# Design review: a minibinder for an MpsC domain protein

The target is a Na+-translocating membrane potential-generating system MpsC domain-containing protein from Planctomycetia, or possibly one domain of it. Its binding site is mostly helical, with hydrophobic side chains lying among charged and polar ones.

Target sequence: MSKADLNVAEQLAAVIEKYQLERTGHAPTSVSVILGEDTLVVTLRDALTKAERTLAQTREGAARVQEFHRKLFASSEDQLSAEILRITGRKVQESAAEIQPDTGTVVHAFTTGAMVQMFMLTKEEPPPLSDETKSELVIDKGKDGGMGQGHDEGGSG

Starting binder sequence: MSEEYKKLKKEVAKIVKKLKKMKGKSEEEALDILDELLDKYGPGNFAFFDELFEAFASAVGLSPDNPSFIMKMLDRFAKAIQ

Predicted complex (target, then binder):
Amino acid sequence: MSKADLNVAEQLAAVIEKYQLERTGHAPTSVSVILGEDTLVVTLRDALTKAERTLAQTREGAARVQEFHRKLFASSEDQLSAEILRITGRKVQESAAEIQPDTGTVVHAFTTGAMVQMFMLTKEEPPPLSDETKSELVIDKGKDGGMGQGHDEGGSG
Amino acid sequence: MSEEYKKLKKEVAKIVKKLKKMKGKSEEEALDILDELLDKYGPGNFAFFDELFEAFASAVGLSPDNPSFIMKMLDRFAKAIQ
């Protein structure tokens, strides 16, 4: 990975962390960036506020937190897309957010016309398959993108 | 910080003070004060959700950890996102 690619990923992480803090009053404990040819995926860990974590203890409350976070992300899309264009030189064509209330994990996906499917799995509830792989998004060239589902094979830990 | 965030922070401080002085007042009166803020600033208001909710809970005499009141407050913030 080139030095320029690392600098871009750091700038993206900083911008998204700043927007998350300004929008929620709560800073995630970490921000991870995966920047591909047509796709940017940002994972924010421990991104839920105290009130949201309290609600997420029930199934109904967790669903409400997910819906709220999707609305909150939608309200930030224009600003985030402008920053992504400034930093990467690439226009965002579609974007989506997904929230795992159990872990407080928020994932943002931004594409330039590629279709993205994501699957978020619990770390420990089902047994792992034969091989473990770090989280990555698989990008198809289809034009239907958005983060409605996540795919993540169990952690390596 | 944006100019909108700075203005909102100042308005939130005013609302929090009003809510703290309302201890023992009805939930409807506290919600009316909150709605003035939400109508003006929309999605930016959520940055201050915990602070506003704690002040609201104090105004109506309820625990800030009450899920039904957190849900009610979250619903109001969600409605203000447009």

The 82-residue binder initially engages through its third and fourth helices. On helix 3, F46 rests against target T24, T49, E52 and F68, and F49 meets target A51. On helix 4, I70, M71 and L74 gather around target L55, while F77, A78 and I81 cover target F68. Binder D75 forms a salt bridge with target R64.

All structures and binding changes here are computed, not measured in the lab. Each round is compared with its parent, the best design up to that point.

## 1. D50Y

The predicted effect of D50Y, on helix 3, is negative, and the parent stays. The aspartate only grazes target T49, K50 and A51. With tyrosine, the model cannot place the binder reliably. The ring may be too bulky here, though there are no dependable contacts to confirm it.

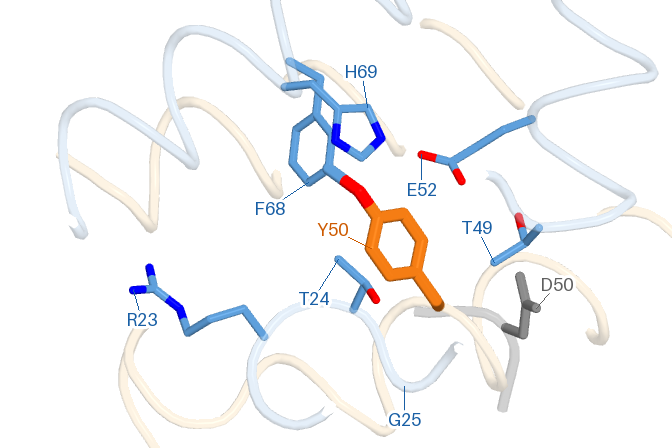
D50Y near target T24, T49, E52 and F68, with the old side chain gray, the new one orange and target residues blue. These views use one predicted model apiece and draw its polar contacts as dashes; the text counts only contacts that most of the models share.

## 2. P67Q

P67Q, on helix 4, gives a far better predicted binder, which becomes the parent. Proline hardly reaches target L55. Glutamine lies against it and hydrogen bonds to target T58 and the backbone of T54 and L55. Binder D50 also gains contact with target K50. A longer, polar side chain plausibly suits these exposed groups, and removing proline may also relax the binder's helix.

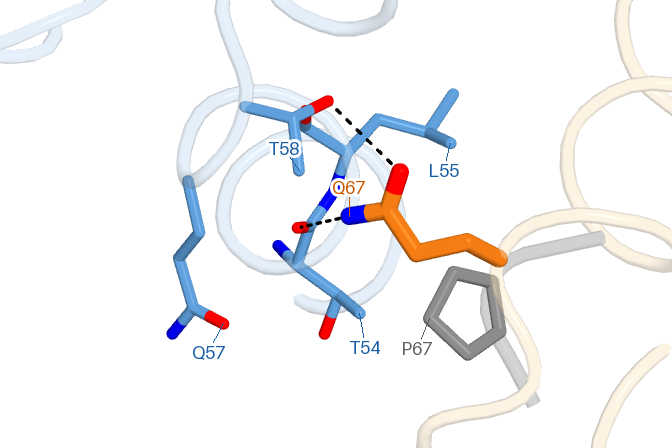
P67Q beside target T54, L55, Q57 and T58.

## 3. F46R and Q67L

With F46R and Q67L, the design is far less likely to bind, by the model, so neither is kept. In the parent, F46 touches target T24, E52 and F68, and Q67 supplies hydrogen bonds. The variant has no trustworthy pose. Arginine puts charge in a partly hydrophobic spot and leucine's side chain cannot hydrogen bond, so either could be responsible.

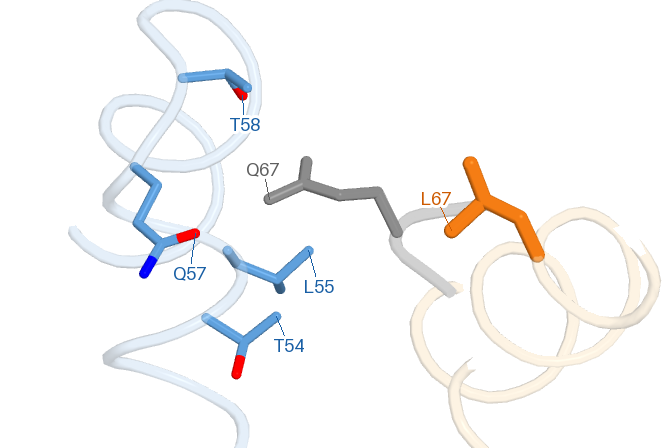
Q67L near target T54, L55 and T58, with the variant overlaid on the parent's pose.

## 4. I70M and L74Y

The helix 4 pair I70M and L74Y is computed to be favorable, and both carry forward. Methionine covers target A51, T54 and L55, as isoleucine does. Tyrosine retains leucine's contacts with target L55, R64 and F68, extends to V65 and E52, and hydrogen bonds to E52.

Binder D50 loses its hold on target K50, and Q67 its bond to the target L55 backbone. Tyrosine's fuller fit probably outweighs these losses, but this round does not separate it from methionine.

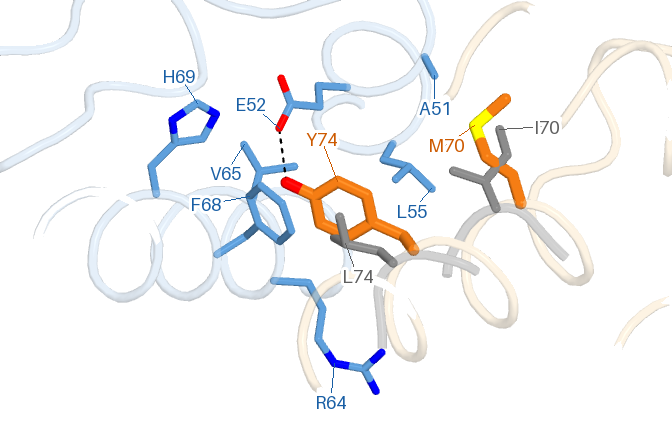
L74Y and I70M among target A51, E52, L55, R64, V65 and F68.

## 5. Y74L and I81Y

Combining Y74L with I81Y makes a much poorer predicted binder, and the parent stands. Leucine keeps target R64, V65 and F68 but lets go of E52 and L55. Near the end of helix 4, Y81 stays on target F68 and L72 while trading K71 for S75. Binder Q67 shifts from target T54 to L55 and T58, and the binder's N-terminal M1 and S2 lose the contacts they have with target E22 in the parent. The cost may be spread across these changes.

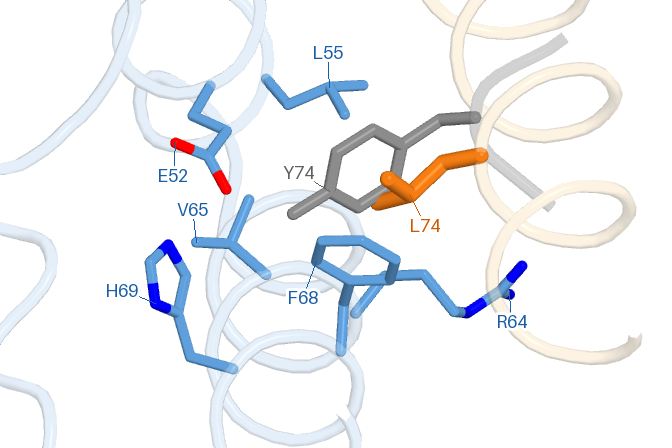
Y74L facing target E52, L55, R64, V65 and F68.

## 6. Y74R and I81A

Y74R and I81A together have a strongly negative predicted effect and are dropped. No reliable complex emerges. Arginine might pair with target E52, but it lacks the aromatic ring and would sit near the positive R64. Alanine is probably too short to cover target F68, K71 and L72 as isoleucine does.

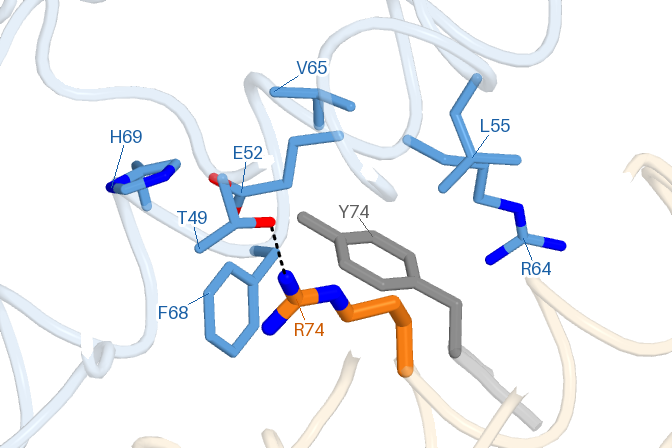
Y74R with target E52, L55, R64 and F68.

## 7. A47L and M70R

A47L with M70R is computed to be highly unfavorable, leaving the parent in place. There, A47 on helix 3 makes a backbone-to-backbone hydrogen bond with target R23, and M70 lies over target A51, T54 and L55. The variant's placement is uncertain. Charge on that largely nonpolar patch is one possible cause, and crowding by leucine is another.

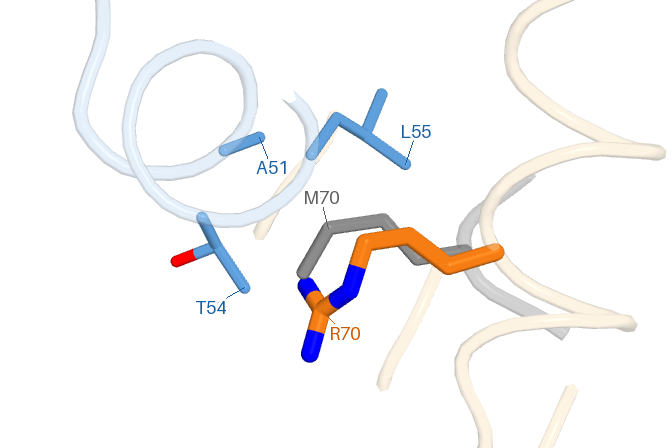
M70R next to target A51, T54 and L55.

## 8. M71Y

By the model, the helix 4 replacement M71Y leaves the design much less likely to bind, and it is not adopted. Both side chains contact target L55 and R64, so the contacts do not explain the drop. Flexible methionine may fit a space that a rigid ring fits badly.

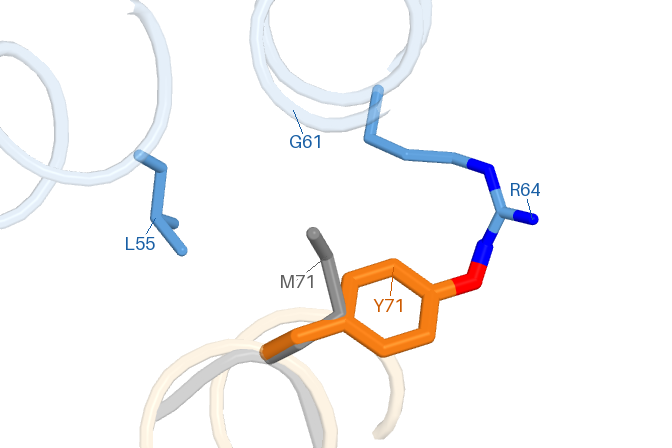
M71Y alongside target L55, G61 and R64.

## 9. S2M and F49W

The variant carrying S2M and F49W is a far poorer predicted binder and is set aside. In the parent, the backbone of S2, in the N-terminal loop, hydrogen bonds to target E22, and F49 sits against target A51. The model finds no convincing arrangement for the variant. Tryptophan may be too large, or methionine may disturb the loop.

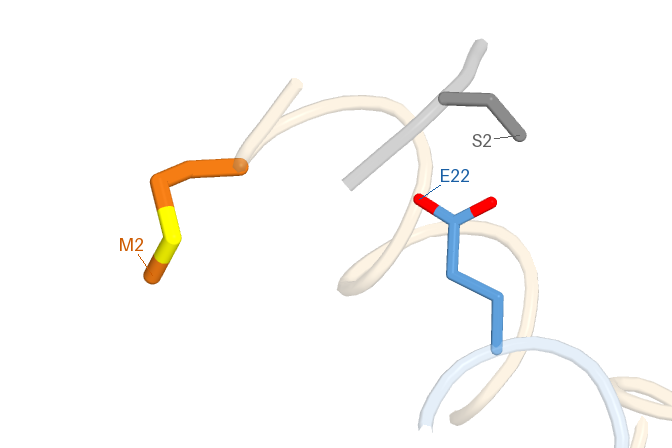
S2M near target E22, with the variant superimposed on the parent's pose.

## 10. F46S and A47H

For F46S with A47H, the predicted effect is strongly negative, and the parent is retained. Serine only brushes target R23, T24 and F68, giving up phenylalanine's broad packing. H47 bonds to the backbone of target T24 and G25 in place of R23. Binder D50 regains target K50, Q67 moves from target T54 to L55, and the N-terminus leaves target E22. The new hydrogen bonds apparently cannot offset the losses, although neither replacement is tested alone.

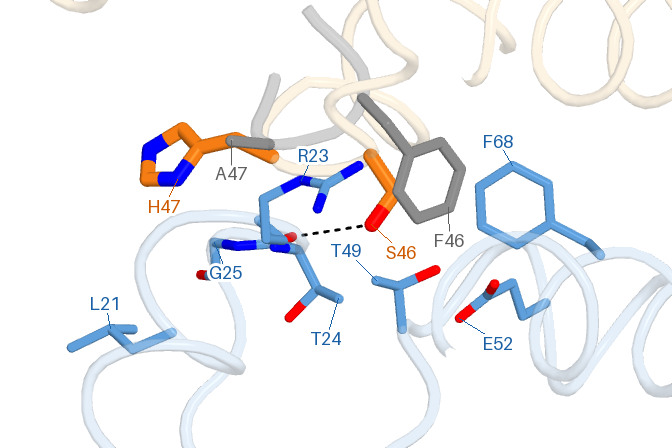
F46S and A47H near target R23, T24, G25, T49, E52 and F68.

## 11. D50N and I81W

D50N plus I81W is computed to be very unfavorable, and neither carries forward. Binder residue 50 switches its hydrogen bond from the backbone of target A51 to that of T24. Tryptophan holds target F68 and L72 but misses K71. Binder F46 exchanges target E52 for L72, F49 reaches target F68, and the N-terminal contacts disappear. Such scattered changes suggest that the binder settles into a different, less suitable position.

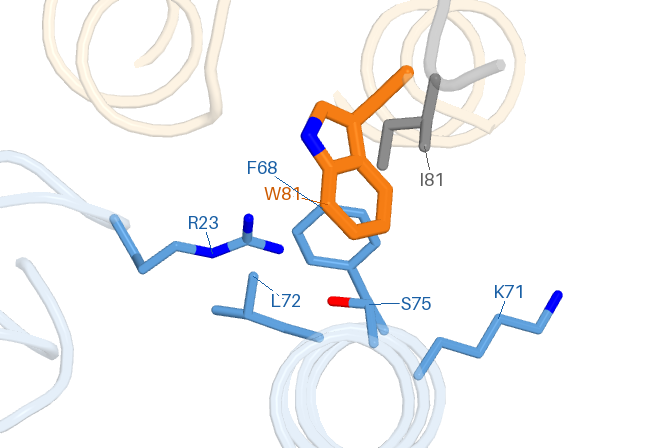
I81W with target F68, K71, L72 and S75, with the parent binder overlaid on the new pose.

## 12. N45L and Q67E

N45L and Q67E yield a better predicted binder, which takes over as parent. Position 45, on helix 3, has no consistent target contact with either side chain, and E67 touches target T54 just as Q67 does. The one gain is a further hydrogen bond from binder S2 to target E22. Local contacts therefore leave the result unexplained. Leucine may stabilize the helix, or glutamate may complement the site's positive charges.

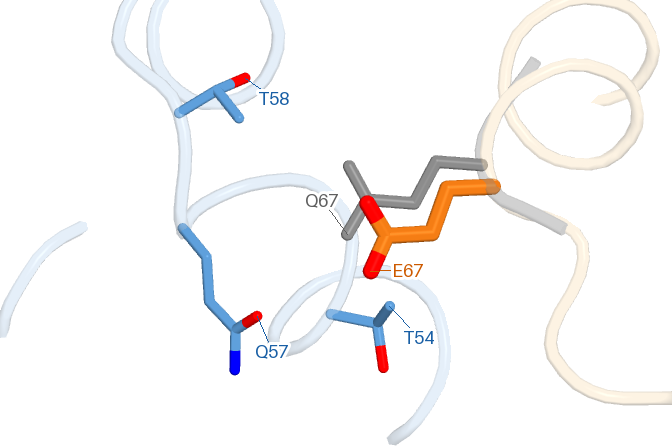
Q67E beside target T54, Q57 and T58.

## 13. D50N and Y74Q

With D50N and Y74Q, binding is much less likely, by the model, and the parent stays. Residue 50 skims target K50 and A51 either way. Q74 keeps only target L55, losing the E52 hydrogen bond and the rest of the ring's packing. Binder F46 also loses target T49, and A78 loses target F68. The contacts point to position 74, although D50N may contribute.

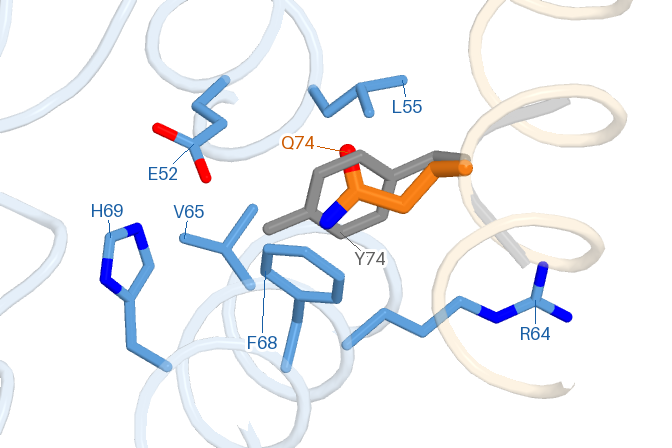
Y74Q among target E52, L55, R64, V65 and F68.

## 14. A47Q and Y74F

The predicted effect of A47Q with Y74F is large and negative, so both are discarded. Phenylalanine preserves tyrosine's packing partners but has no hydroxyl for target E52. Q47 presses against target E22, T24 and G25, which alanine scarcely meets, and bonds to the E22 backbone. Meanwhile, binder M1 and S2 lose E22. The missing hydroxyl, displacement of the N-terminus, or both could account for the result.

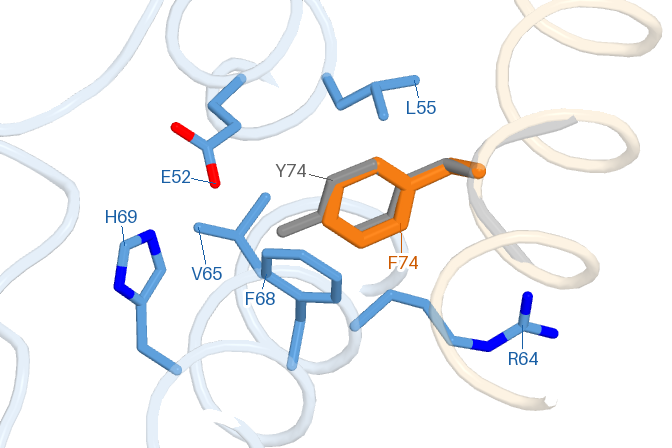
Y74F facing target E52, L55, R64, V65 and F68.

## 15. Y74L

On its own, Y74L is computed to be unfavorable, and tyrosine is kept. Leucine still contacts target L55, R64, V65 and F68, but neither touches nor bonds to E52. Other contacts shift: binder F77 replaces A78 against target F68, for example, and F46 loses target T49. This single replacement supports a contribution from tyrosine itself, probably through its reach to E52.

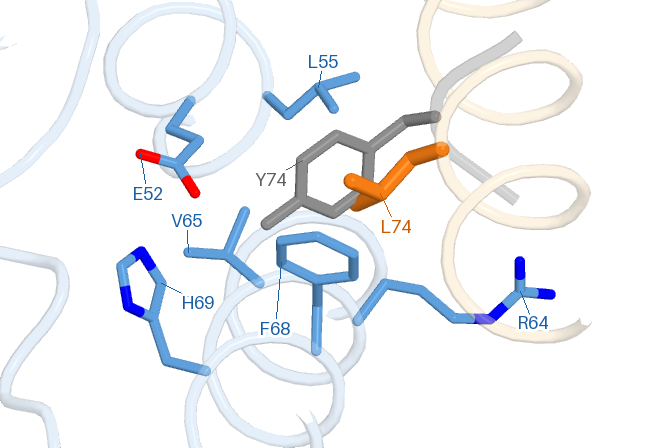
Y74L near target E52, L55, R64, V65 and F68.

## 16. M1S and E67Y

Together, M1S and E67Y have a roughly neutral predicted effect, and the parent remains. Methionine lies against target L21 and E22, whereas serine only grazes E22. Y67 keeps target T54, adds packing against L55 and T58, and hydrogen bonds to T58 and the L55 backbone. Binder S2 gains a bond to target K18. Gains and losses may cancel, or neither replacement may matter much.

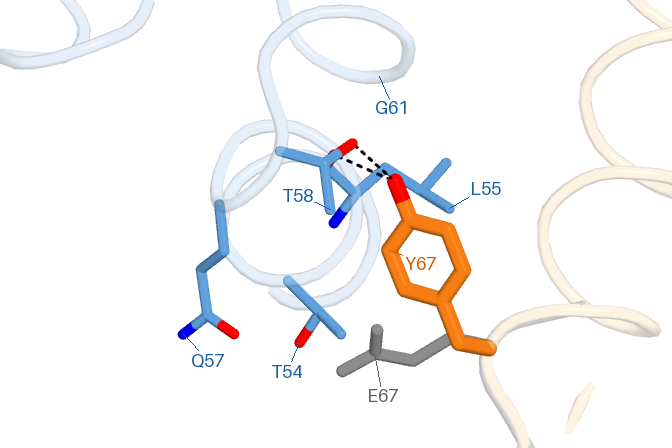
E67Y alongside target T54, L55, Q57, T58 and G61.

## The best design

The round 12 design ranks highest and is a far better predicted binder than the start, with a confidently modelled interface. It differs from the start by N45L, P67E, I70M and L74Y.

Final binder sequence: MSEEYKKLKKEVAKIVKKLKKMKGKSEEEALDILDELLDKYGPGLFAFFDELFEAFASAVGLSPDNESFMMKMYDRFAKAIQ

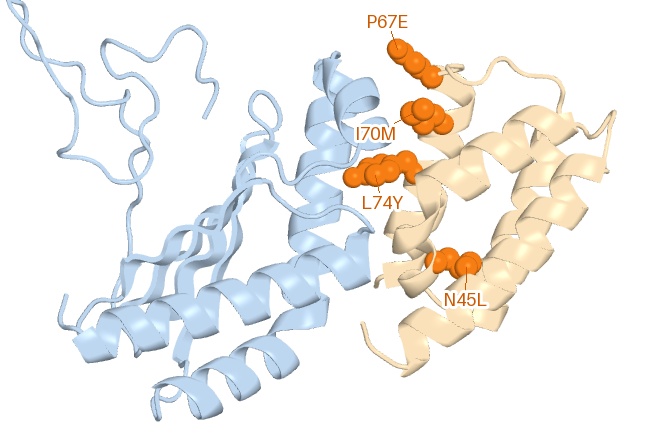
The whole final complex, with the target pale blue, the binder pale orange and side chains that differ from the start as orange spheres.

## What this target wants

The predictions favor hydrophobic coverage of target A51, L55, V65 and F68, with polar partners for the neighboring charges. Tyrosine at binder position 74 does both jobs, packing broadly while bonding to target E52. Around it, the best design has phenylalanine at 46 and 49, flexible methionine at 70 and 71, small A78, aliphatic I81, and D75 paired with target R64. At the edges, binder M1 and S2 meet target E22. Position 67 favors glutamine over proline and appears to accommodate glutamate or tyrosine, each seen only alongside another replacement.

The predictions argue most directly against tyrosine at binder positions 50 and 71 and leucine at 74. Paired replacements give more tentative reasons to avoid arginine at 46, 70 or 74, loss of the ring at 46 or the hydroxyl at 74, larger residues at 47 or 49, and either alanine or a bulky aromatic at 81.